# Design review: a minibinder against katanin p80

The target was the rodent katanin p80 WD40 repeat-containing subunit B1, with this sequence: MGSSHHHHHHSSGLVPRGSHMASMTGGQQMGRGSQQAELVDEDAMSQIRKGHDTMFVVLTSRHKNLDTVRAVWTTGDIKTSVDSAVAINDLSVVVDLLNIVNQKASLWKLDLCTTVLPQIEKLLQSKYESYVQTGCTSLKLILQRFLPLITDILAAPPSVGVDISREERLHKCRLCFKQLKSISGLVKSKSGLSGRHGSAFRELHLLMASLD

The starting design was a 93-residue minibinder: RSRLRRRIRNLEEKFKFLLKILVFEVGNPPDYVVAKYIVEEALEEEEDDDDDDDDDDEEKAREARELIEEMAKAIAKALKAMERFSGLAKSSQ

Structure prediction before any mutation:
């Protein structure tokens, strides 16, 4: 998902060559210094063009997608905005939105959790450390605010009569619990690792102890 | 020719710098003030590198400059979109 290749820092410096220019019609009769200098210049221009084309596509797509989600936000609610970001299927947009939504924890509802948890599972496995950090933050929020509620609802005895709203709430709790159990395995495996996020995963593992 | 290589190398360094901004933008809270300043400098900075006009050298240098300027504008648009997006945290929805 969203694999980006702009993480490497290897410089593509020009090889110092003579400054000779000659025809490029491909004969072995060309001046060797002139042909090599022209190839170095063409390589540098090729790298600039390739970097431009790649970055332009990424940046144009991202700003368009952010503007789309922002428009939904101004005319909709948080759930609708998150649904639109997930539907775009661009994890960078999901991260940007979650960084906002995580600051508005009081506006979270249970149905938002069922949408966000699969995204968190992707984020925790990302090669981008900031994505992992966002995922850990969102997961901690869900565990602290919703895990006690989910547990209580799942443990409650059946009520008498038909209640469609209760059935929907129970279904969402079962789904959240299943999603959290799946993530719990991932968190456990990562809690043993050293590194920048190791302490965050160990904290999450403790918060998730009641799931196993 | 050595003048063209200096121009291309200078533009490559600006390009690598803009790429570093993009990398940090993804997934980290960006320092929009610093990133915006750097992009604006890249758009405004046109150093006169002792220009003796060589038609082929000038054409390649112009193309490289245009590509980097277009990229800097795209970065500026993305940063503005992210700035507007981060402002949603303050909106009363």
């Amino acid at each position: 998902m969203g694999s980006s290749h702009h993480h490497h820092h290897h410089s593509s410096g020009l090889v110092p060559r003579g400054s000779h220019m000659a025809s490029m019609t491909g004969g072995q009769q060309m001046g060797r210094g002139s042909q090599q200098a022209e190839l170095v210049d063409e390589d540098a221009m090729s790298q600039i063009r390739k970097g431009h084309d790649t970055m332009f596509v990424v940046l144009t797509s991202r700003h368009k997608n952010l503007d789309t989600v922002r428009a939904v936000w101004t005319t909709g609610d948080i759930k609708t905005s998150v649904d639109s970001a997930v539907a775009i299927n661009d994890l960078s947009v999901v991260v940007d939105l979650l960084n906002i939504v995580n600051q508005k924890a009081s506006l979270w509802k249970l149905d938002l959790c069922t949408t966000v948890l699969p995204q968190i599972e992707k984020l925790l496995q990302s090669k981008y450390e900031s994505y992992v950090q966002t995922g850990c933050t969102s997961l901690k929020l869900i565990l602290q605010r919703f895990l006690p509620l989910i547990t209580d609802i799942l443990a409650a005895p059946p009520s008498v009569g038909v209640d469609i709203s209760r059935e929907e709430r129970l279904h969402k709790c079962r789904l959240c619990f299943k999603q959290l159990k799946s993530i719990s395995g991932l968190v456990k495996s990562k809690s043993g690792l050293s590194g920048r996020h190791g302490s965050a995963f160990r904290e999450l593992h403790l918060l998730m102890a009641s799931l196993d | 020719r050595s003048r063209l290589r200096r121009r291309i190398r200078n533009l490559e360094e600006k390009f690598k710098f803009l790429l570093k901004i993009l990398v940090f933008e993804v997934g980290n809270p960006p320092d929009y003030v610093v990133a915006k300043y750097i992009v604006e400098e890249a758009l405004e900075e046109e150093e006169d590198d002792d220009d003796d006009d060589d038609d082929d050298d000038e054409e390649k240098a112009r193309e490289a400059r245009e590509l980097i300027e277009e990229m800097a504008k795209a970065i500026a648009k993305a940063l503005k979109a992210m700035e507007r997006f981060s402002g949603l945290a303050k909106s009363s929805q």

The site was a largely helical surface running from target Asp41 through Met45, Ile48, His52 and Leu59 to Trp73, Ile100 and Lys104. The binder met it mainly with its first and third helices. All structures and binding outcomes here were computed rather than measured. Each step changed binder residues in the incumbent, the best design up to that point.

## Step 1: Arg1 to His, Gly27 to Val, Glu70 to Ile, Ala89 to Val

Swapping in His1, Val27, Ile70 and Val89 left a weaker predicted binder, with no reliable pose. Glu70 had hydrogen-bonded to target His52, which an isoleucine side chain cannot do, and Ala89 had rested against target Ile100. Arg1 and Gly27 had made little or no contact. No single change could be blamed.

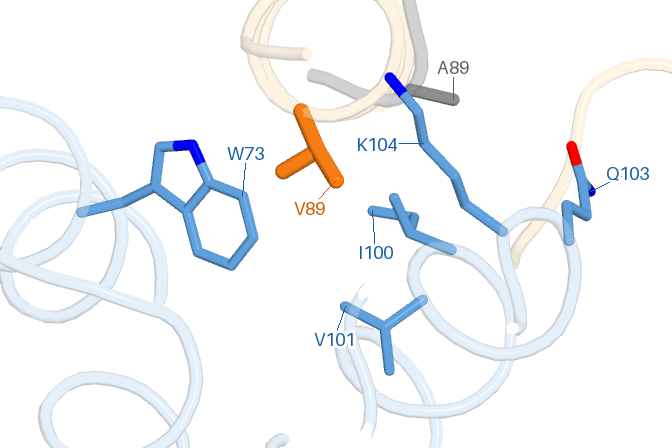
Ala89 to Val near target Ile100 and Lys104, with the old side chain gray, the new one orange and target residues blue. Throughout, dashed lines are the polar contacts of just the one model drawn; the description keeps to bonds found in a majority of the models.

## Step 2: Leu67 to Val, Lys77 to Arg

In modelled binding, Val67 with Arg77 made the binder inferior to the incumbent, and its placement became uncertain. Leu67 had nestled among target Ile48, Arg49 and His52, while Lys77 had leaned on target His63. Valine is shorter and less comfortable in a helix, so it may have filled that space poorly.

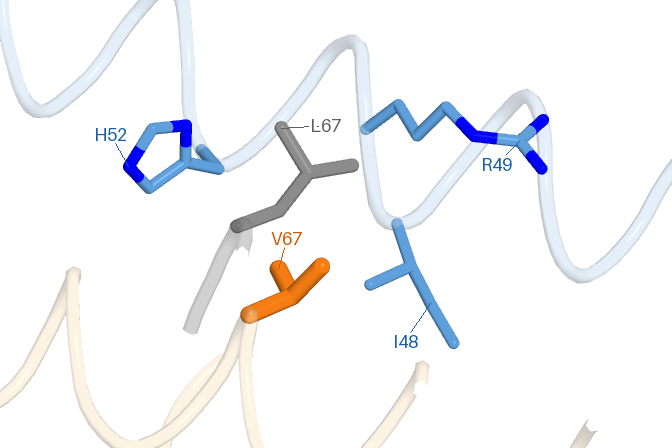
Leu67 to Val beside target Ile48, Arg49 and His52.

## Step 3: Lys77 to His, Leu88 to Ile

Given His77 and Ile88, the binder was expected to bind worse, and no dependable complex emerged. Leu88 had lain against target Arg70 and Trp73. Isoleucine's branch near the backbone might have disturbed that fit, though the change opposite target His63 could also have mattered.

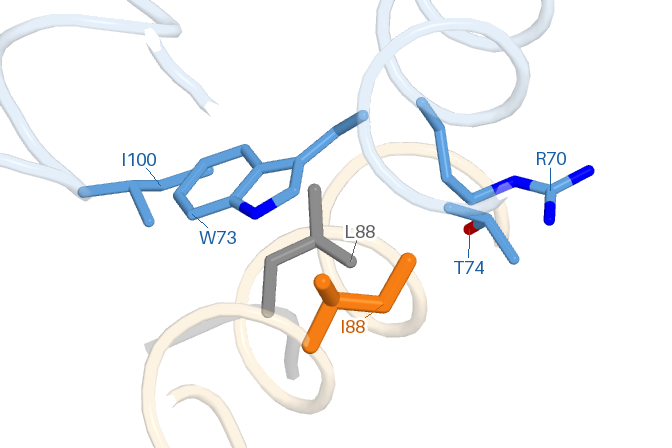
Leu88 to Ile beside target Arg70 and Trp73.

## Step 4: Arg5 to His, Leu67 to Gln

The predicted affinity conferred by His5 and Gln67 trailed the incumbent's, and the pose was unresolved. Histidine, shorter and mostly neutral, was a poor stand-in for Arg5's salt bridge to target Asp41. Glutamine put a polar amide where leucine had met target Ile48. Either could have been costly.

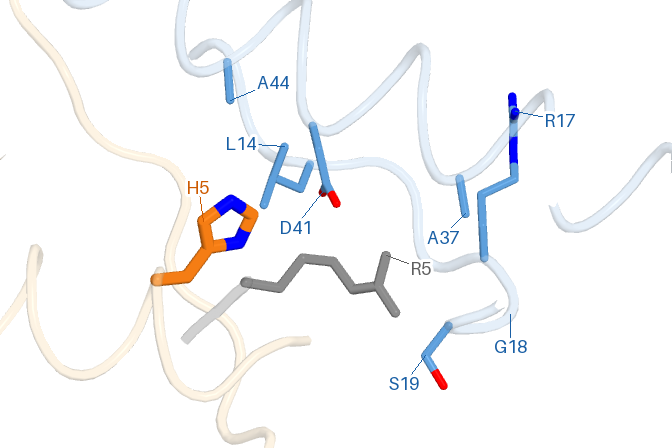
Arg5 to His near target Leu14 and Asp41, with the variant laid onto the earlier pose.

## Step 5: Leu22 to Ile, Ile75 to Val

Under Ile22 and Val75, computed affinity held about steady, and the incumbent stayed. Both positions touched target Leu59 before and after, suggesting some freedom in hydrophobic shape there. The pose shifted and added a salt bridge from binder Lys60 to target Glu42, without evident benefit.

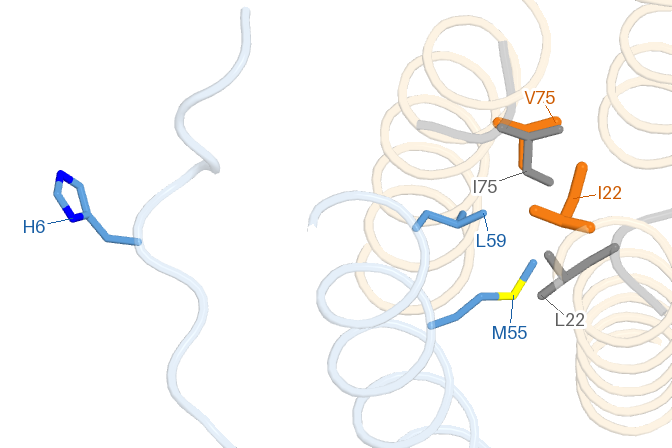
Leu22 to Ile and Ile75 to Val near target Met55 and Leu59.

## Step 6: Lys16 to Gln, Glu63 to Ile

With Gln16 and Ile63 swapped in, the binder ended up weaker in the prediction and could not be placed with confidence. Lys16 had no consistent target partner, whereas Glu63 had touched target Met45 and formed a salt bridge with target Arg49. Losing that charge was the likelier cause.

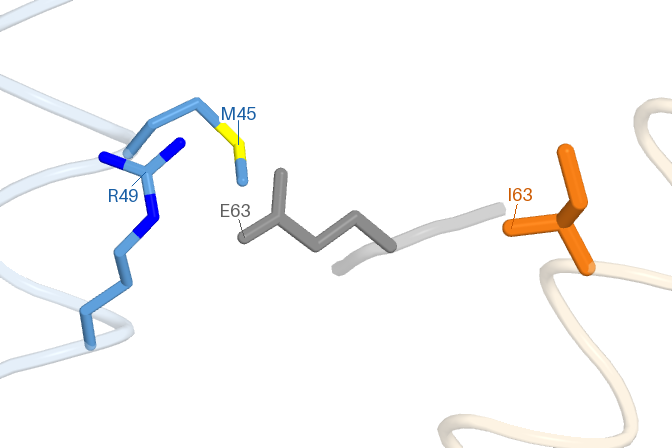
Glu63 to Ile beside target Met45 and Arg49, with the variant laid onto the earlier pose.

## Step 7: Lys16 to Tyr, Leu67 to Gln

Tyr16 with Gln67 made predicted binding inferior to the incumbent's, again without a trustworthy pose. Since Lys16 lay outside the interface, suspicion fell on replacing Leu67's hydrophobic contact at target Ile48, Arg49 and His52 with a polar group.

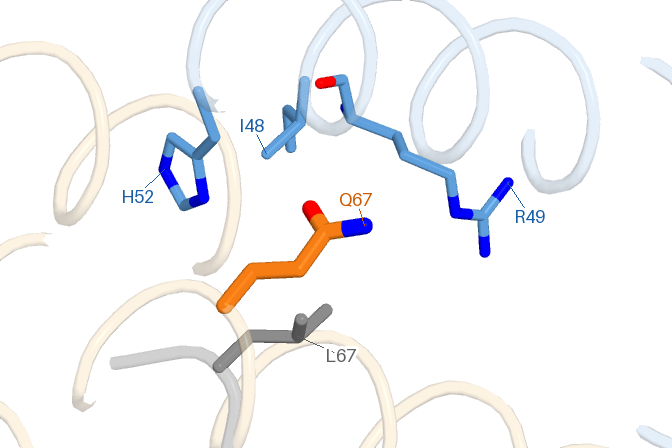
Leu67 to Gln beside target Ile48, Arg49 and His52.

## Step 8: Glu12 to Gly, Phe85 to Val

Given Gly12 and Val85, the binder was predicted to bind far better, and it became the incumbent. Glu12 had pressed on target Ile48, which glycine only grazed. Phe85 had contacted target Leu66, Val69, Arg70, Asp96, Leu97 and Ile100; valine kept Arg70 and Ile100 and picked up Trp73.

The pose shifted, bringing binder Phe15 onto target Ile48 and binder Leu18 onto target Met55, although binder Ile75 left target Leu59. Removing bulk, or a charge beside a hydrophobic residue, may have let the helices seat better. The two changes were not tested apart.

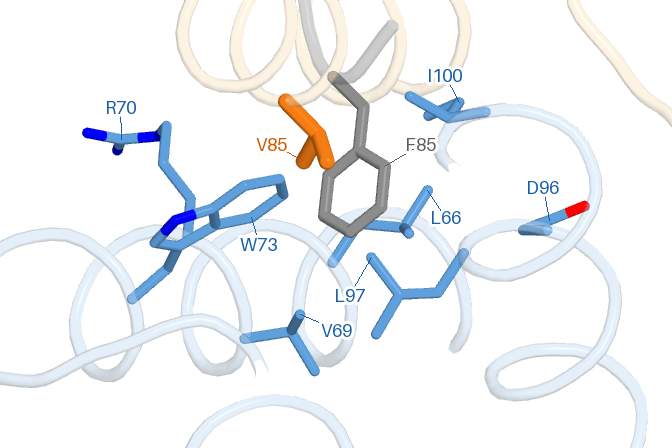
Phe85 to Val among target Leu66, Arg70, Trp73, Leu97 and Ile100.

## Step 9: Phe17 to Leu, Glu25 to Tyr

The computed affinity with Leu17 and Tyr25 fell far behind the incumbent's, and no convincing pose remained. Phe17 had no stable target contact and Glu25 only brushed target Ser130, so the contacts did not explain the loss.

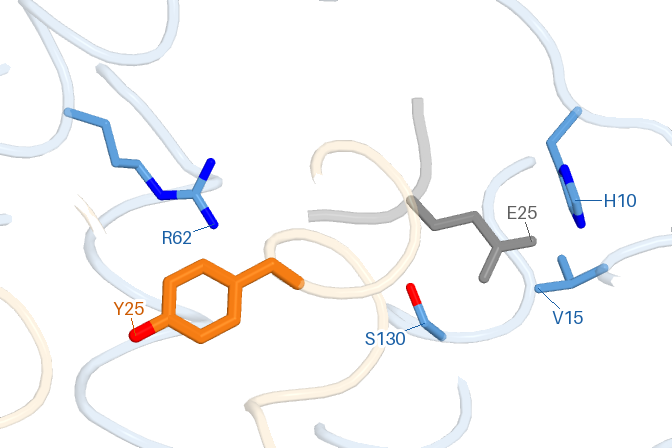
Glu25 to Tyr near target Arg62 and Ser130, with the variant laid onto the earlier pose.

## Step 10: Leu22 to His, Val85 to Leu

Under His22 and Leu85, predicted affinity stayed about level, so neither was kept. Leucine retained valine's partners and also reached target Leu66 and Leu97. Histidine gave up position 22's contact with target Leu59, and in the shifted pose binder Phe15 left target Met55. Gains and losses may have cancelled.

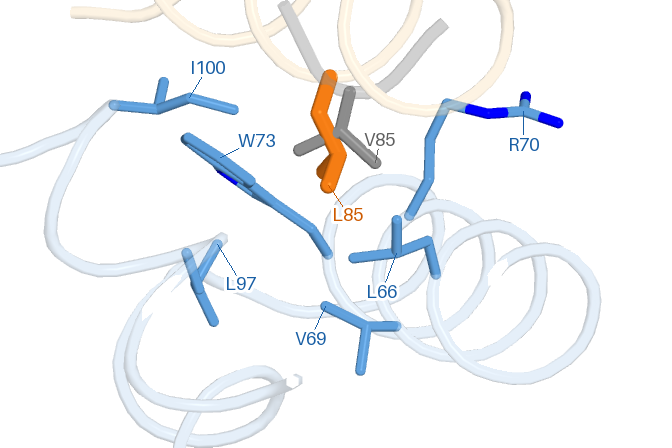
Val85 to Leu among target Leu66, Arg70, Trp73, Leu97 and Ile100.

## Step 11: Leu67 to Gly, Val85 to Trp

Swapping in Gly67 and Trp85 produced a far weaker predicted binder with no settled placement. Glycine removed the side chain facing target Ile48, Arg49 and His52 and probably loosened the helix. Tryptophan may also have crowded the space valine had occupied by target Trp73 and Ile100.

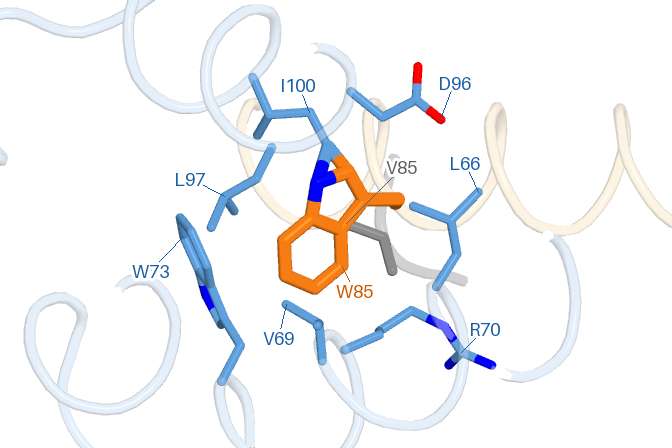
Val85 to Trp near target Arg70, Trp73 and Ile100.

## Step 12: Glu63 to His, Ala74 to Gln

For modelled binding, His63 with Gln74 was far inferior to the incumbent, and the docking was uncertain. The first change removed the acid paired with target Arg49. The second put a long polar side chain where alanine had sat against target Phe56 and Leu59. Both were plausible liabilities.

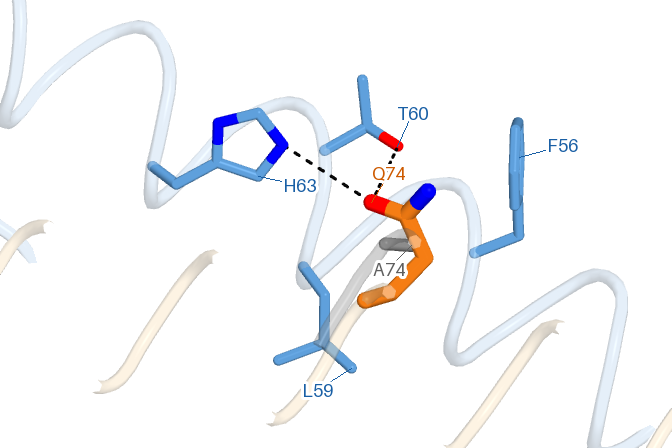
Ala74 to Gln beside target Phe56 and Leu59.

## Step 13: Arg6 to Leu, Glu63 to Phe

Given Leu6 and Phe63, the binder was expected to bind far worse. Position 6 had no regular target contact in either form. Phenylalanine still touched target Met45 and Arg49 but lost the salt bridge, suggesting that packing could not replace the acid. Binder Arg5, Arg9 and Val26 also lost packing contacts.

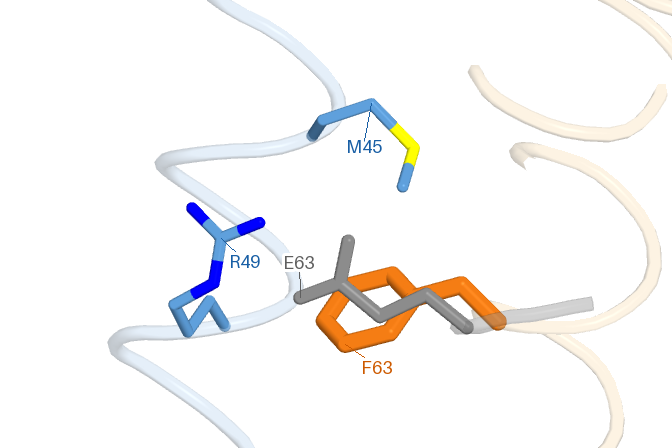
Glu63 to Phe beside target Met45 and Arg49.

## Step 14: Ile8 to Leu, Met71 to Ile, Val85 to Leu, Ser92 to Ala

The predicted affinity conferred by Leu8, Ile71, Leu85 and Ala92 exceeded the incumbent's, and all were carried forward. Leu8 kept target Met45 and added Asp41 and Ile48, while Leu85 extended to target Leu97. Ile71 retained target His52, Met55 and Phe56, and Ala92 preserved a backbone hydrogen bond to target Lys104. Fuller hydrophobic packing at both ends of the site may have helped, but the credit belonged to the set.

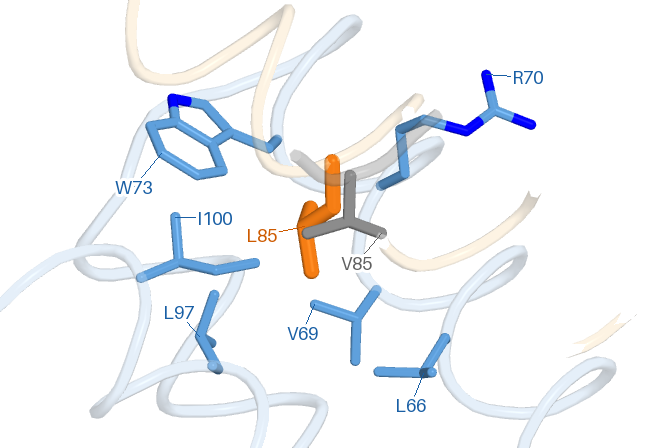
Val85 to Leu beside target Arg70, Trp73, Leu97 and Ile100.

## Step 15: Leu19 to Trp, Ala74 to Ile

Under Trp19 and Ile74, computed affinity went down. Tryptophan kept target Thr54 and Met55 but lost Gly51. Isoleucine kept target Leu59 and traded Phe56 for Thr60 and His63. The pose moved, and binder Ile75 and Leu85 parted from target Leu59 and Leu97, respectively, as though the extra bulk had pushed the helices out of place.

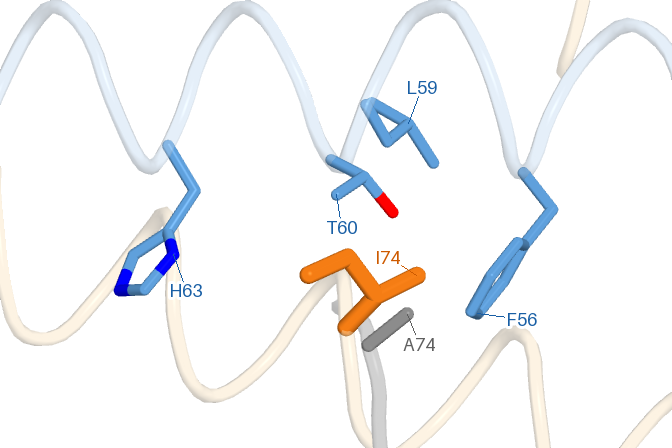
Ala74 to Ile near target Phe56, Leu59, Thr60 and His63.

## Step 16: Tyr32 to Ile, Glu59 to Arg

With Ile32 and Arg59 swapped in, predicted binding was much like the incumbent's, and neither was retained. Tyr32 had touched target Leu59, whereas isoleucine only skimmed target Arg62. Binder position 59 had no lasting contact with either charge. Both positions appeared peripheral.

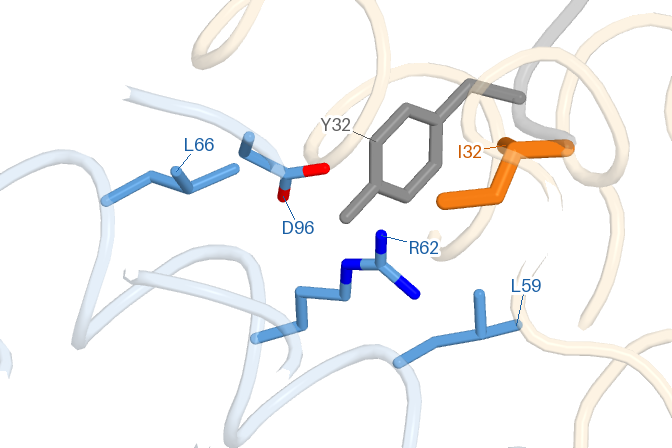
Tyr32 to Ile near target Leu59 and Arg62.

## Step 17: Phe15 to Met, Met82 to Phe

In modelled binding, Met15 with Phe82 was superior, giving a new incumbent. Met15 kept target Gly51, His52 and Met55 but released Ile48, which binder Leu67 now touched. Phe82 kept target Leu66 and Asp96 and exchanged Ile100 for Arg62, while binder Ile71 gained target Leu59. A flexible chain at 15 and a broad ring at 82 may together have improved the fit.

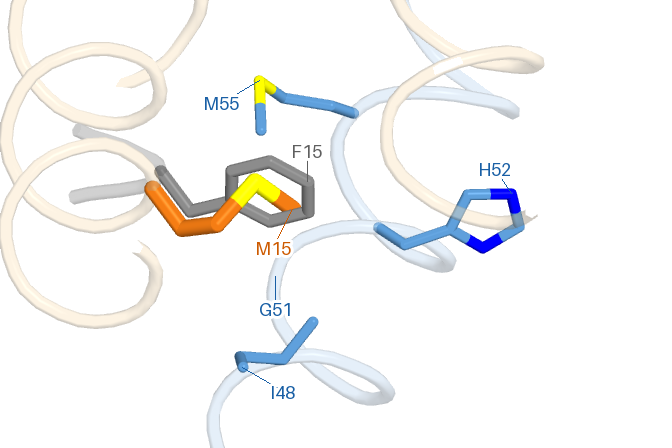
Phe15 to Met beside target Ile48, Gly51, His52 and Met55.

## Step 18: Leu8 to Ile, Met15 to Gln, Glu63 to Asp, Lys77 to Asp

Given Ile8, Gln15, Asp63 and Asp77, the binder was predicted to bind about the same, and the incumbent stood. Ile8 still met target Met45, and Asp77 still met target His63. Gln15 packed against target Ile48, Gly51 and Met55 and hydrogen-bonded to the backbone of Ile48. The shorter Asp63 lost the salt bridge and scarcely reached target Met45 or Arg49. Its retained charge, or the new hydrogen bond, may have cushioned that loss.

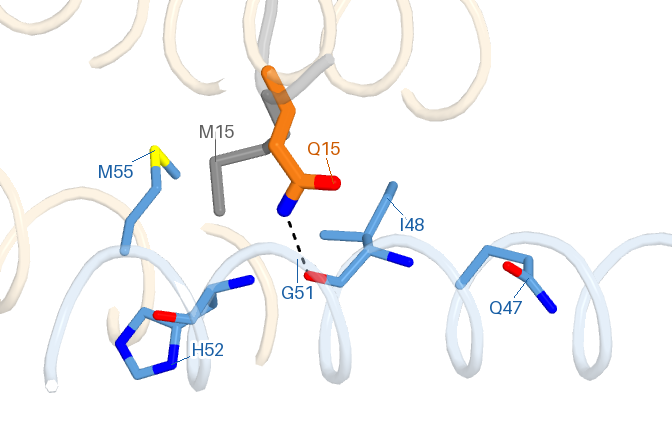
Met15 to Gln near target Ile48, Gly51 and Met55.

## The final design

The best design came from step 17: RSRLRRRLRNLGEKMKFLLKILVFEVGNPPDYVVAKYIVEEALEEEEDDDDDDDDDDEEKAREARELIEEIAKAIAKALKAFERLSGLAKSAQ

It carried Leu8, Gly12, Met15, Ile71, Phe82, Leu85 and Ala92. Its interface was modelled with confidence, and its predicted binding was far better than the starting design's.

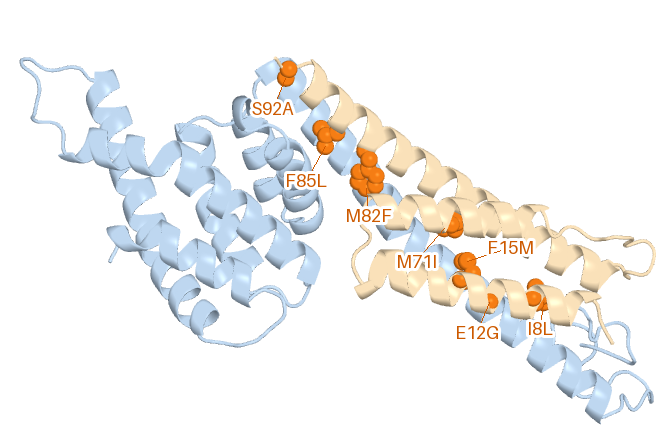
The final complex, with the target pale blue, the binder pale orange and side chains that differ from the start as orange spheres.

## What this target wants

The predictions favored a closely fitted hydrophobic strip across two binder helices, although changes always came in groups, so each positional preference was an inference. On the first helix, Leu8 covered target Met45, while Met15 and Leu19 covered target Gly51 and Met55. Gly12 arrived with the largest predicted gain.

On the third helix, the predictions favored Leu67 against target Ile48, Arg49 and His52, with Ile71 and a small Ala74 against target Phe56 and Leu59. Farther along, they favored Phe82 by target Leu66, and valine or leucine rather than an aromatic at 85, by target Trp73 and Ile100.

Polar contacts bordered this strip: binder Arg5 with target Asp41, binder Glu70 with target His52, and the binder's C-terminal backbone with target Lys104. An acid at binder position 63, facing target Arg49, was favored even though the salt bridge itself proved dispensable in one variant. Binder positions 22, 32 and 59 seemed tolerant. Modelled contacts with target His7 and His9 deserved little reliance, since those residues lay in an apparent purification tag.

The predictions argued against shrinking Leu67 or making it polar, removing the negative charge at 63, and enlarging Ala74. Every variant that did one of these had weaker predicted binding.